# A nanobody on a DUF1659 protein, side chain by side chain

Our starting design was a 122-residue nanobody that sat against a helix and its neighbouring loops and strands on the target, a DUF1659 domain-containing protein from Eubacteriales. Every structure and binding effect here was computed, not measured.

Target sequence: MSINSTHAETAMVVRYQTGLNAEGLPLTRQKSLAKVKESAAIEEVYAVATALFSLLEYPIVEIRRNSSYILTEE

Starting nanobody: EVQLVESGGGLVQPGRSLTLSCAASGFTVSSNVMGWYRQAPGKQRELVALIFRELIVYADSVKGRFTISRDNAKNSIYLQMNSLRPEDTALYYCAKHPRGSLGGFGRDNIYWGQGTQVTVSS

Structure prediction before any mutation:
């Protein structure tokens, strides 16, 4: 008996600041881009994320690469 | 120096297809984040697609209809536009992005072509 792990999805997620709340703390939003190849290098993700926001006037707070996997018994 | 020359625009009927080309010189397209943007009259310029190495991103409004591609031998990028709609009418720009940094704004130093007009109308 063995458990297989199969890649399901990788997404690039950019969190960016849209303003401040009433207490002066950052308000943030996320932009998620699905269907990124599992093998995409972190340098590619970073470069594309920064380019994606180049015409937007929101500072980027963080960039994430999220991958999910389906576990099955064979 | 850095030059971007777009071509392939024109007047087409809704539902038809066009292919835009962008020939680059002064740099290597495969080593840079490249993009297509568009600007309709009276509106802000908006992203259509980005490509860097194996990573491709599309604006939601064009997913499934437009395809960005790169030909390294010709130092060019392309935009295949299928199922065109009147709202796709715009001046389309090829862009070369600088290297970005977290928390910075990269819009300074974006290199733009002259644009090619796409008009989708009966």
């Amino acid at each position: 008996m063995s458990i297989n792990s199969t890649h399901a999805e990788t997404a690039m997620v950019v969190r960016y600041q849209t303003g401040l709340n009433a207490e002066g703390l950052p308000l943030t939003r996320q932009k998620s881009l699905a269907k990124v190849k599992e093998s995409a290098a972190i340098e590619e993700v970073y470069a594309v994320a920064t380019a994606l926001f180049s015409l937007l006037e929101y500072p980027i707070v963080e960039i994430r690469r999220n991958s999910s996997y389906i576990l099955t018994e064979e | 120096e850095v030059q971007l020359v777009e071509s392939g625009g024109g007047l087409v009927q809704p539902g038809r297809s066009l292919t835009l080309s962008c020939a680059a010189s002064g740099f290597t397209v495969s080593s840079n984040v490249m993009g297509w943007y568009r600007q309709a009259p009276g509106k802000q310029r908006e992203l259509v697609a980005l490509i860097f190495r194996e990573l491709i991103v599309y604006a939601d409004s064009v997913k499934g209809r437009f395809t960005i591609s790169r030909d390294n031998a010709k130092n060019s990028i392309y935009l295949q536009m299928n199922s065109l709609r009147p709202e796709d009418t715009a001046l389309y720009y090829c862009a070369k992005h600088p290297r970005g940094s977290l928390g910075g704004f990269g819009r300074d130093n974006i290199y733009w072509g002259q644009g090619t007009q796409v008009t989708v109308s009966s």

We count residues sequentially along each chain, without antibody numbering. The binder's CDR2 region laid Leu50, Phe52 and Leu55 along the target helix, from Glu44 to Leu52, while binder Glu54 formed a salt bridge with target Lys37. Val33 in CDR1 and His97 in CDR3 met target Ala51, and framework residues Tyr37 and Trp112 rested against the target's own Leu55.

## CDR2 and CDR3 along the helix

We began with Phe52Tyr in CDR2, and predicted binding stayed about level. The ring still touched target Glu44 and Ala47 but left Val48. Binder Glu54 traded its salt bridge for a backbone hydrogen bond with target Glu44, so the added hydroxyl seemed to rearrange contacts without net benefit. Ties, like losses, were not carried forward.

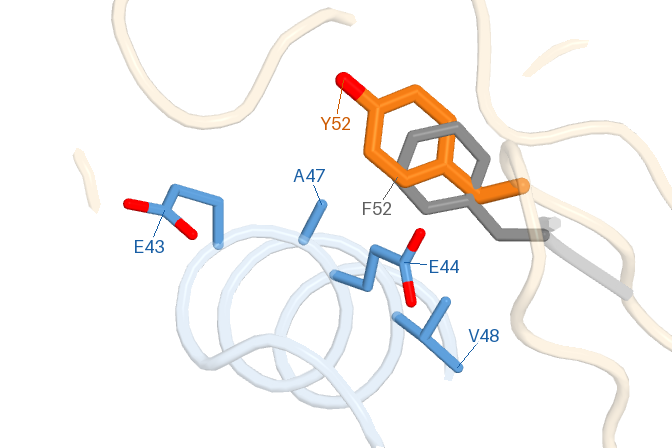
Phe52Tyr, with the old side chain gray, the new one orange, and target Glu43, Glu44, Ala47 and Val48 blue. The close-ups each come from a single predicted structure, whose polar contacts are dashed; the text counts only contacts that most of the models share.

For Glu54Ser/Leu55Tyr/Ser101Leu/Phe105Pro, the computed binding verdict was much worse. No reliable pose emerged. Binder Leu55 had nestled among target Val36, Val45 and Val48, where tyrosine may have been too bulky, but the four substitutions could not be judged separately.

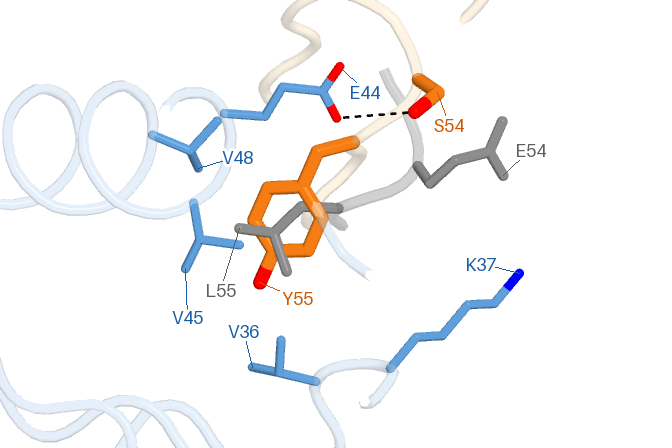
Leu55Tyr and Glu54Ser, with target Val36, Lys37, Glu44, Val45 and Val48.

The Val57Ala/Gly100Ile/Gly103Glu/Phe105His variant was predicted to bind about as well as the baseline. Binder Ala57 still reached target Leu33, and Ile100 settled against target Tyr46 and Ala47, while positions 103 and 105 made no lasting contact. The extra packing brought no overall gain in this combination.

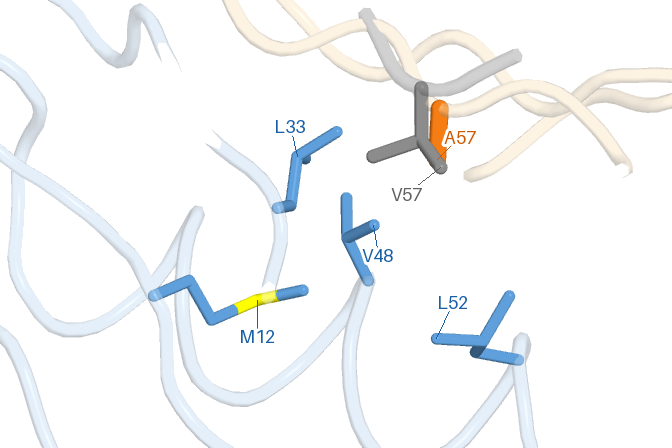
Val57Ala, with target Met12, Leu33, Val48 and Leu52.

Given His97Tyr in CDR3, predicted binding dropped. Tyrosine still lay on target Ala51, but binder Phe52 lost target Val48 and the salt bridge to target Lys37 disappeared. Some new contacts formed, yet the larger ring may have nudged CDR2 into a poorer fit.

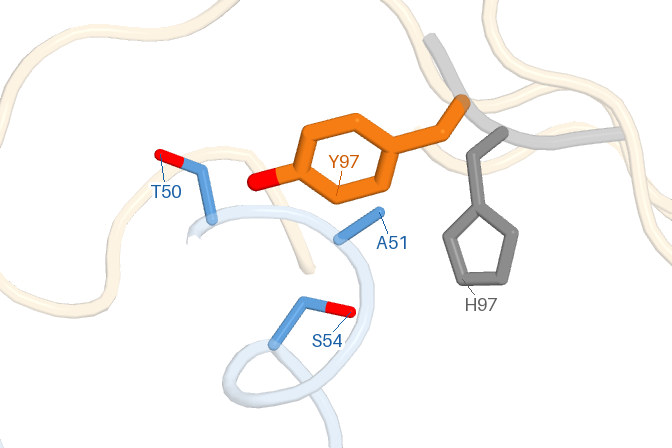
His97Tyr, with target Thr50, Ala51 and Ser54.

With Gly106Arg, further along CDR3, the modelled binding verdict was steady. Glycine had only grazed target Ser54, and arginine found no stable partner, so its charge apparently had little to act on.

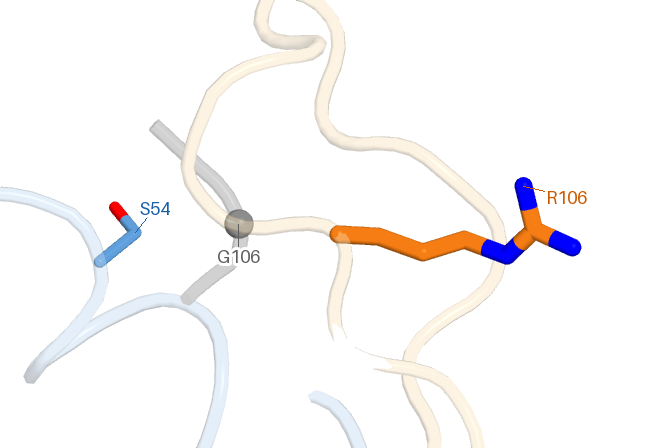
Gly106Arg, with target Ser54.

The Phe52Gly variant was a better predicted binder than the baseline, and took its place. The ring had covered target Glu44, Ala47 and Val48, whereas glycine merely brushed Glu44, and the Lys37 salt bridge went too. In exchange, binder Val33 reached target Val48, framework Tyr37 hydrogen-bonded to target Ser54, and framework Arg45 met target Leu55. Binder residues 53 to 55 now made backbone hydrogen bonds with Glu44. Removing the ring plausibly let the surrounding surface seat better.

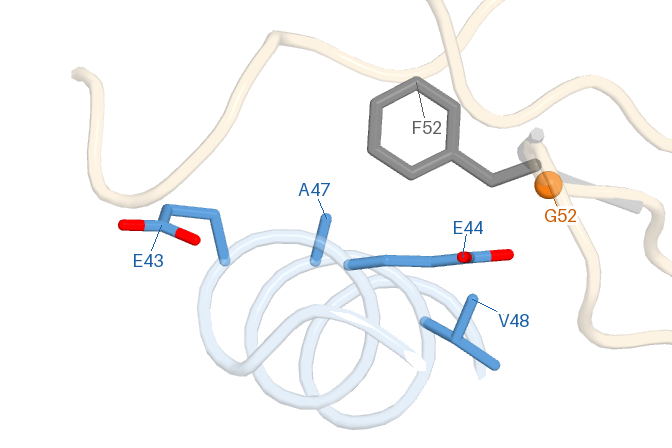
Phe52Gly, with target Glu43, Glu44, Ala47 and Val48.

## The rim and the centre of the interface

On that new baseline, Glu54Leu lowered predicted binding. It removed a negative charge near target Glu44, kept the backbone hydrogen bond and added packing against target Ser39 and Ala40. Those contacts did not explain the loss, though this edge position may prefer a polar side chain.

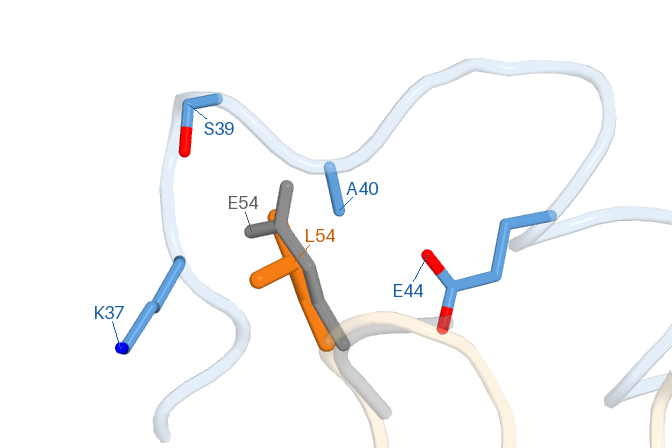
Glu54Leu, with target Lys37, Ser39, Ala40 and Glu44.

For Leu102Ile in CDR3, the computed verdict was essentially unchanged binding. Leucine no longer had a stable contact, and isoleucine only skimmed target Tyr46, which binder Phe105 let go of. This stretch seemed to contribute little.

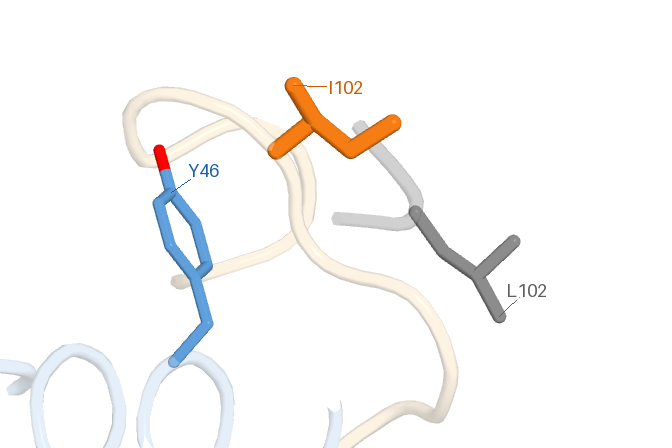
Leu102Ile near target Tyr46, with the old binder laid onto the new pose.

The Leu50Lys/Glu54Asp/Phe105Ser/Arg107Lys variant was predicted to bind far worse than the baseline. It could not be placed with confidence. Binder Leu50 had covered target Ala51 and Leu52, and burying a charge on such a nonpolar patch is costly. That made lysine a suspect, although this step did not isolate it.

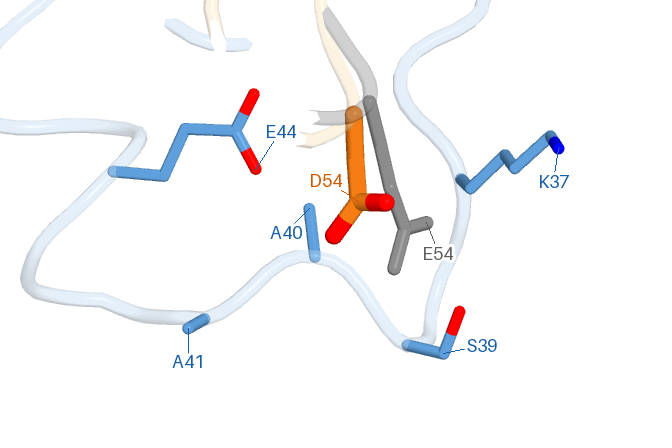
Glu54Asp, with the variant laid onto the earlier pose beside target Lys37, Ser39, Ala40, Ala41 and Glu44.

Given Leu50Ser/Arg53Asn/Ser101Leu/Ile110Val, expected binding fell sharply. Again the pose was uncertain. Binder Ser101 and Ile110 had been marginal contacts, and Arg53 had made a backbone hydrogen bond. Perhaps a small, polar serine left target Ala51 and Leu52 uncovered, but the other substitutions may have contributed.

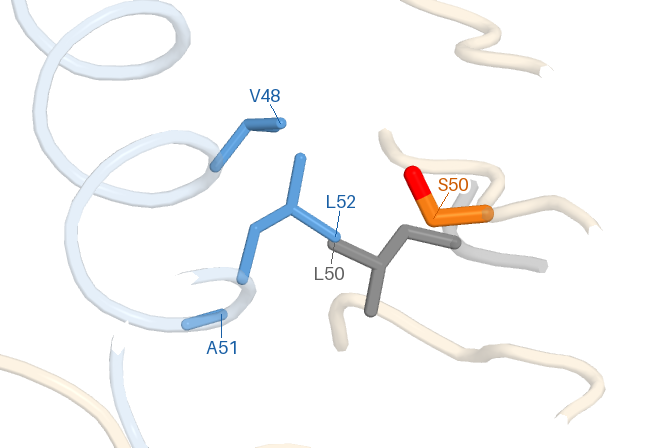
Leu50Ser, with target Val48, Ala51 and Leu52.

With Asp108Gln in CDR3, the predicted binding verdict was steady. Aspartate had no lasting partner on the target, and glutamine hardly reached target Thr50. Binder Tyr37 lost its hydrogen bond to target Ser54, suggesting that this bond mattered little.

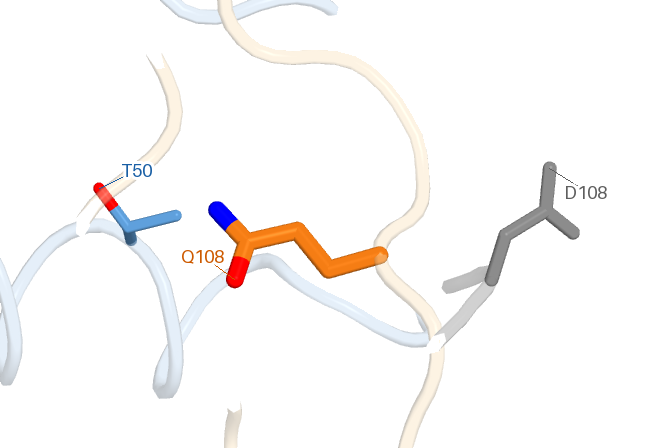
Asp108Gln, with target Thr50.

The Val33Ile variant, in CDR1, was modelled to be about as good a binder as the baseline. Both side chains rested on target Ala47 and Val48, so there appeared to be room for another carbon. Binder Arg53 gained a salt bridge with target Glu44, while binder Phe105 lost target Ile60.

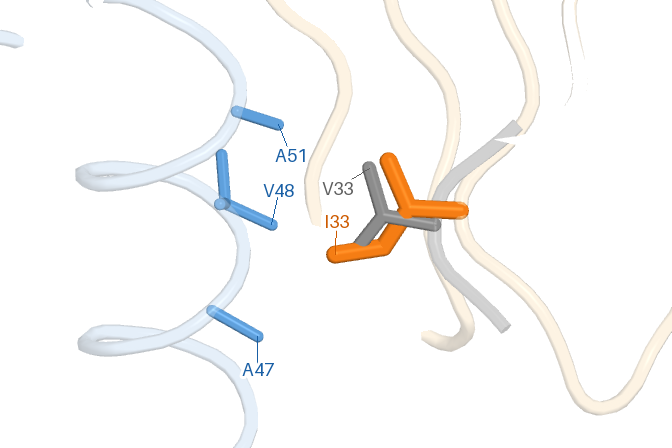
Val33Ile, with target Ala47, Val48 and Ala51.

Given Glu54Ser/Ser101Gly/Phe105Pro/Ile110Val, predicted binding held roughly level. Binder Ser54 replaced a like-charge encounter with target Glu44 by an additional hydrogen bond. Proline, however, gave up the packing of Phe105 on target Tyr46, Thr50 and Ile60, and the other two positions stayed peripheral. A gain and a loss may have cancelled.

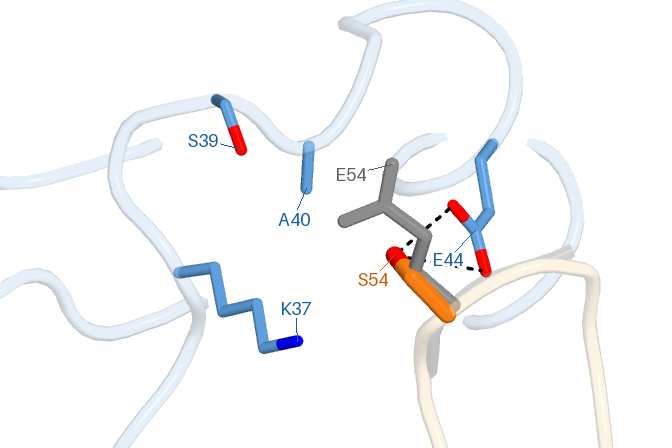
Glu54Ser, with target Lys37, Ser39, Ala40 and Glu44.

## Around target Ala51

For His97Leu, the computed binding verdict was much worse. Histidine had sat on target Ala51, and leucine yielded no trustworthy pose. Since tyrosine had also hurt, this site seemed to need something particular to histidine, perhaps its compact, polar ring.

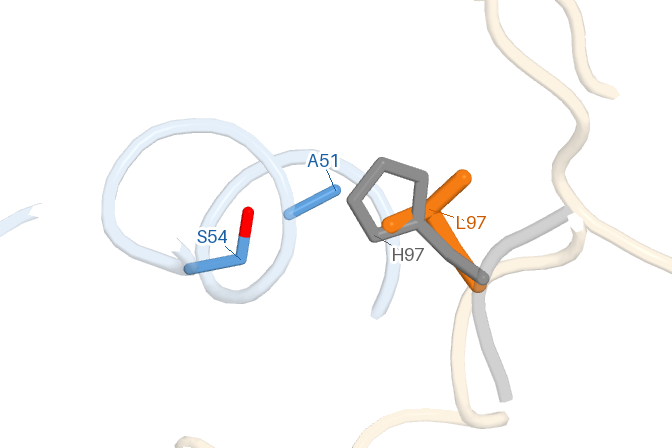
His97Leu, with target Ala51 and Ser54.

The Leu50Tyr variant was a far worse predicted binder than the baseline. No dependable complex emerged, and this time position 50 had changed alone. Tyrosine may not have fitted where leucine met target Ala51 and Leu52. Together with the lysine and serine combinations, this suggested a need for a medium-sized aliphatic side chain.

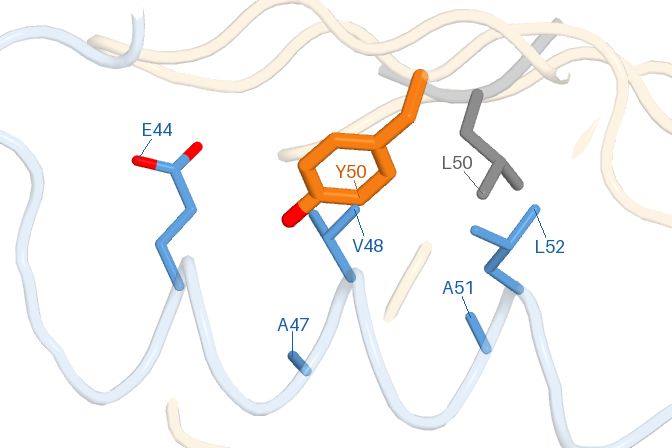
Leu50Tyr, with target Glu44, Ala47, Val48, Ala51 and Leu52.

## From the Val36 pocket along the helix

Given Leu55Ile in the binder, predicted binding rose, and the substitution joined Gly52 in the baseline. Isoleucine kept leucine's contacts with target Val36, Glu44, Val45 and Val48, including the backbone hydrogen bond, and also reached Ala40. The two residues are isomers, so branching nearer the backbone probably suited this pocket's shape.

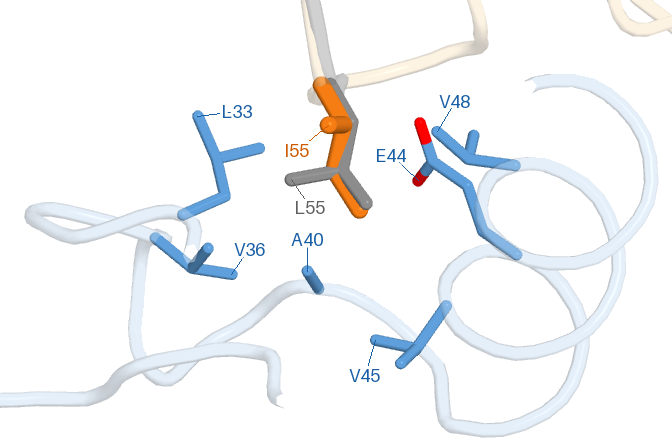
Leu55Ile, with target Leu33, Val36, Ala40, Glu44, Val45 and Val48.

For Arg53Gln/Glu54Ser/Leu102Ile/Phe105Pro, the computed verdict was improved binding, and all four were carried forward. Binder positions 53 and 54 kept their backbone hydrogen bonds with target Glu44, and serine exchanged glutamate's contacts with target Ser39 for another hydrogen bond to Glu44. In CDR3, Ile102 grazed target Tyr46, while Pro105 gave up target Thr50 and Ile60. A hydroxyl suits a neighbouring carboxylate, but no single substitution could claim the credit: Gln53 was never tried alone, and the other three had appeared in earlier ties.

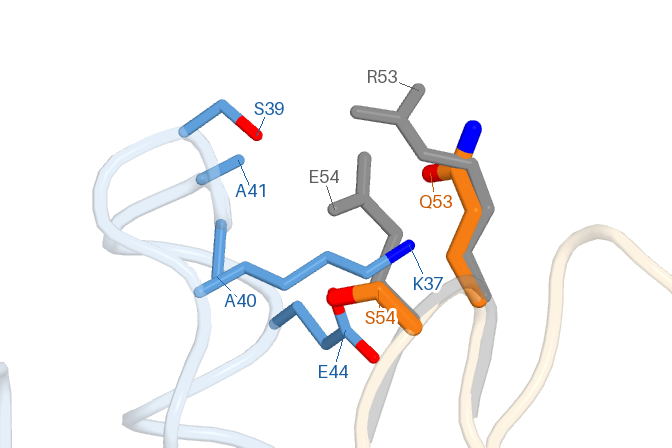
Glu54Ser and Arg53Gln, with target Lys37, Ser39, Ala40, Ala41 and Glu44.

The Val33Trp/His97Tyr/Gly103Trp/Ile110Tyr variant was predicted to bind far worse than the baseline. Its placement was unresolved. Binder Val33 and His97 had lain against target Ala47, Val48 and Ala51, where larger rings may have crowded the helix. His97Tyr had already hurt alone, though its share here was unknown.

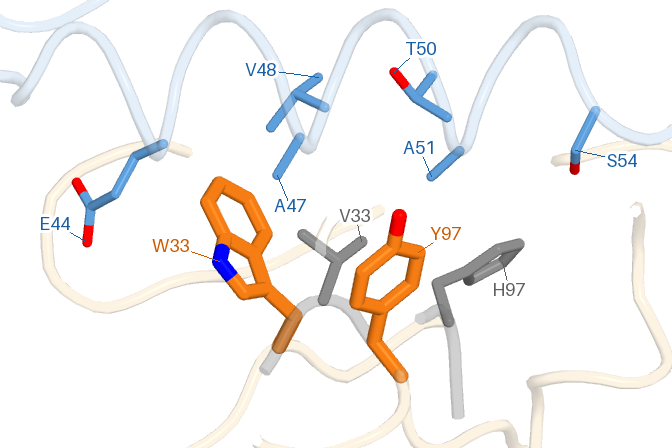
Val33Trp and His97Tyr, with target Glu44, Ala47, Val48, Thr50, Ala51 and Ser54.

Given the reversal Ile55Leu, predicted binding dropped, so isoleucine stayed. Leucine lost target Ala40, and a regained hydrogen bond between binder Tyr37 and target Ser54 did not compensate. The preference for isoleucine thus held in two backgrounds.

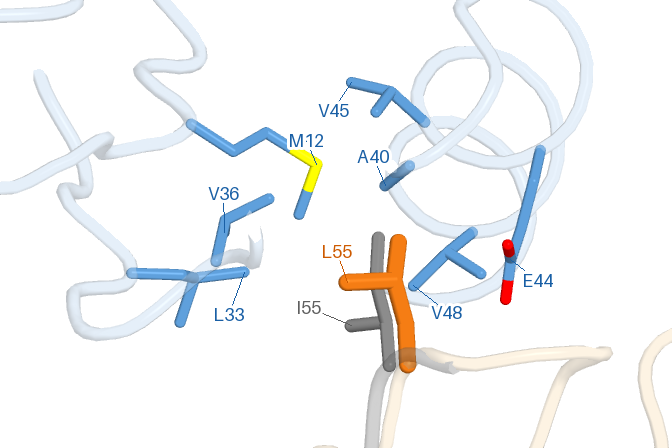
Ile55Leu, with target Met12, Leu33, Val36, Ala40, Glu44, Val45 and Val48.

## The interface as a whole

The best design carried Phe52Gly/Arg53Gln/Glu54Ser/Leu55Ile/Leu102Ile/Phe105Pro. It was predicted to bind far better than the start, with a confidently modelled interface.

Final nanobody: EVQLVESGGGLVQPGRSLTLSCAASGFTVSSNVMGWYRQAPGKQRELVALIGQSIIVYADSVKGRFTISRDNAKNSIYLQMNSLRPEDTALYYCAKHPRGSIGGPGRDNIYWGQGTQVTVSS

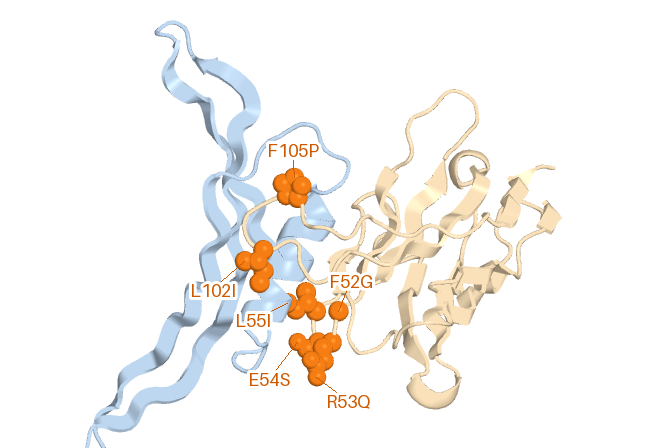
The final complex, with the target pale blue, the binder pale orange and the side chains that differ from the start as orange spheres.

So what did this target want? The predictions favored close-fitting, modest side chains along its helix: binder Ile55 in the pocket of target Val36, Ala40, Val45 and Val48, binder Leu50 and His97 over target Ala51, and valine or isoleucine at binder position 33. They preferred glycine to an aromatic ring at binder position 52, with residues 53 to 55 hydrogen-bonding to target Glu44 and, in the best combination, serine at 54. Binder Val57 on target Leu33, and framework Tyr37, Arg45 and Trp112 on target Leu55, completed the surface.

The predictions argued against replacing binder Leu50 or His97, against leucine at 54 and, less certainly, against large aromatics at 33 or 55. Single substitutions at CDR3 positions 102, 106 and 108 made little difference. What they favored most was a snug fit against the helix, even when that meant removing a side chain that touched it.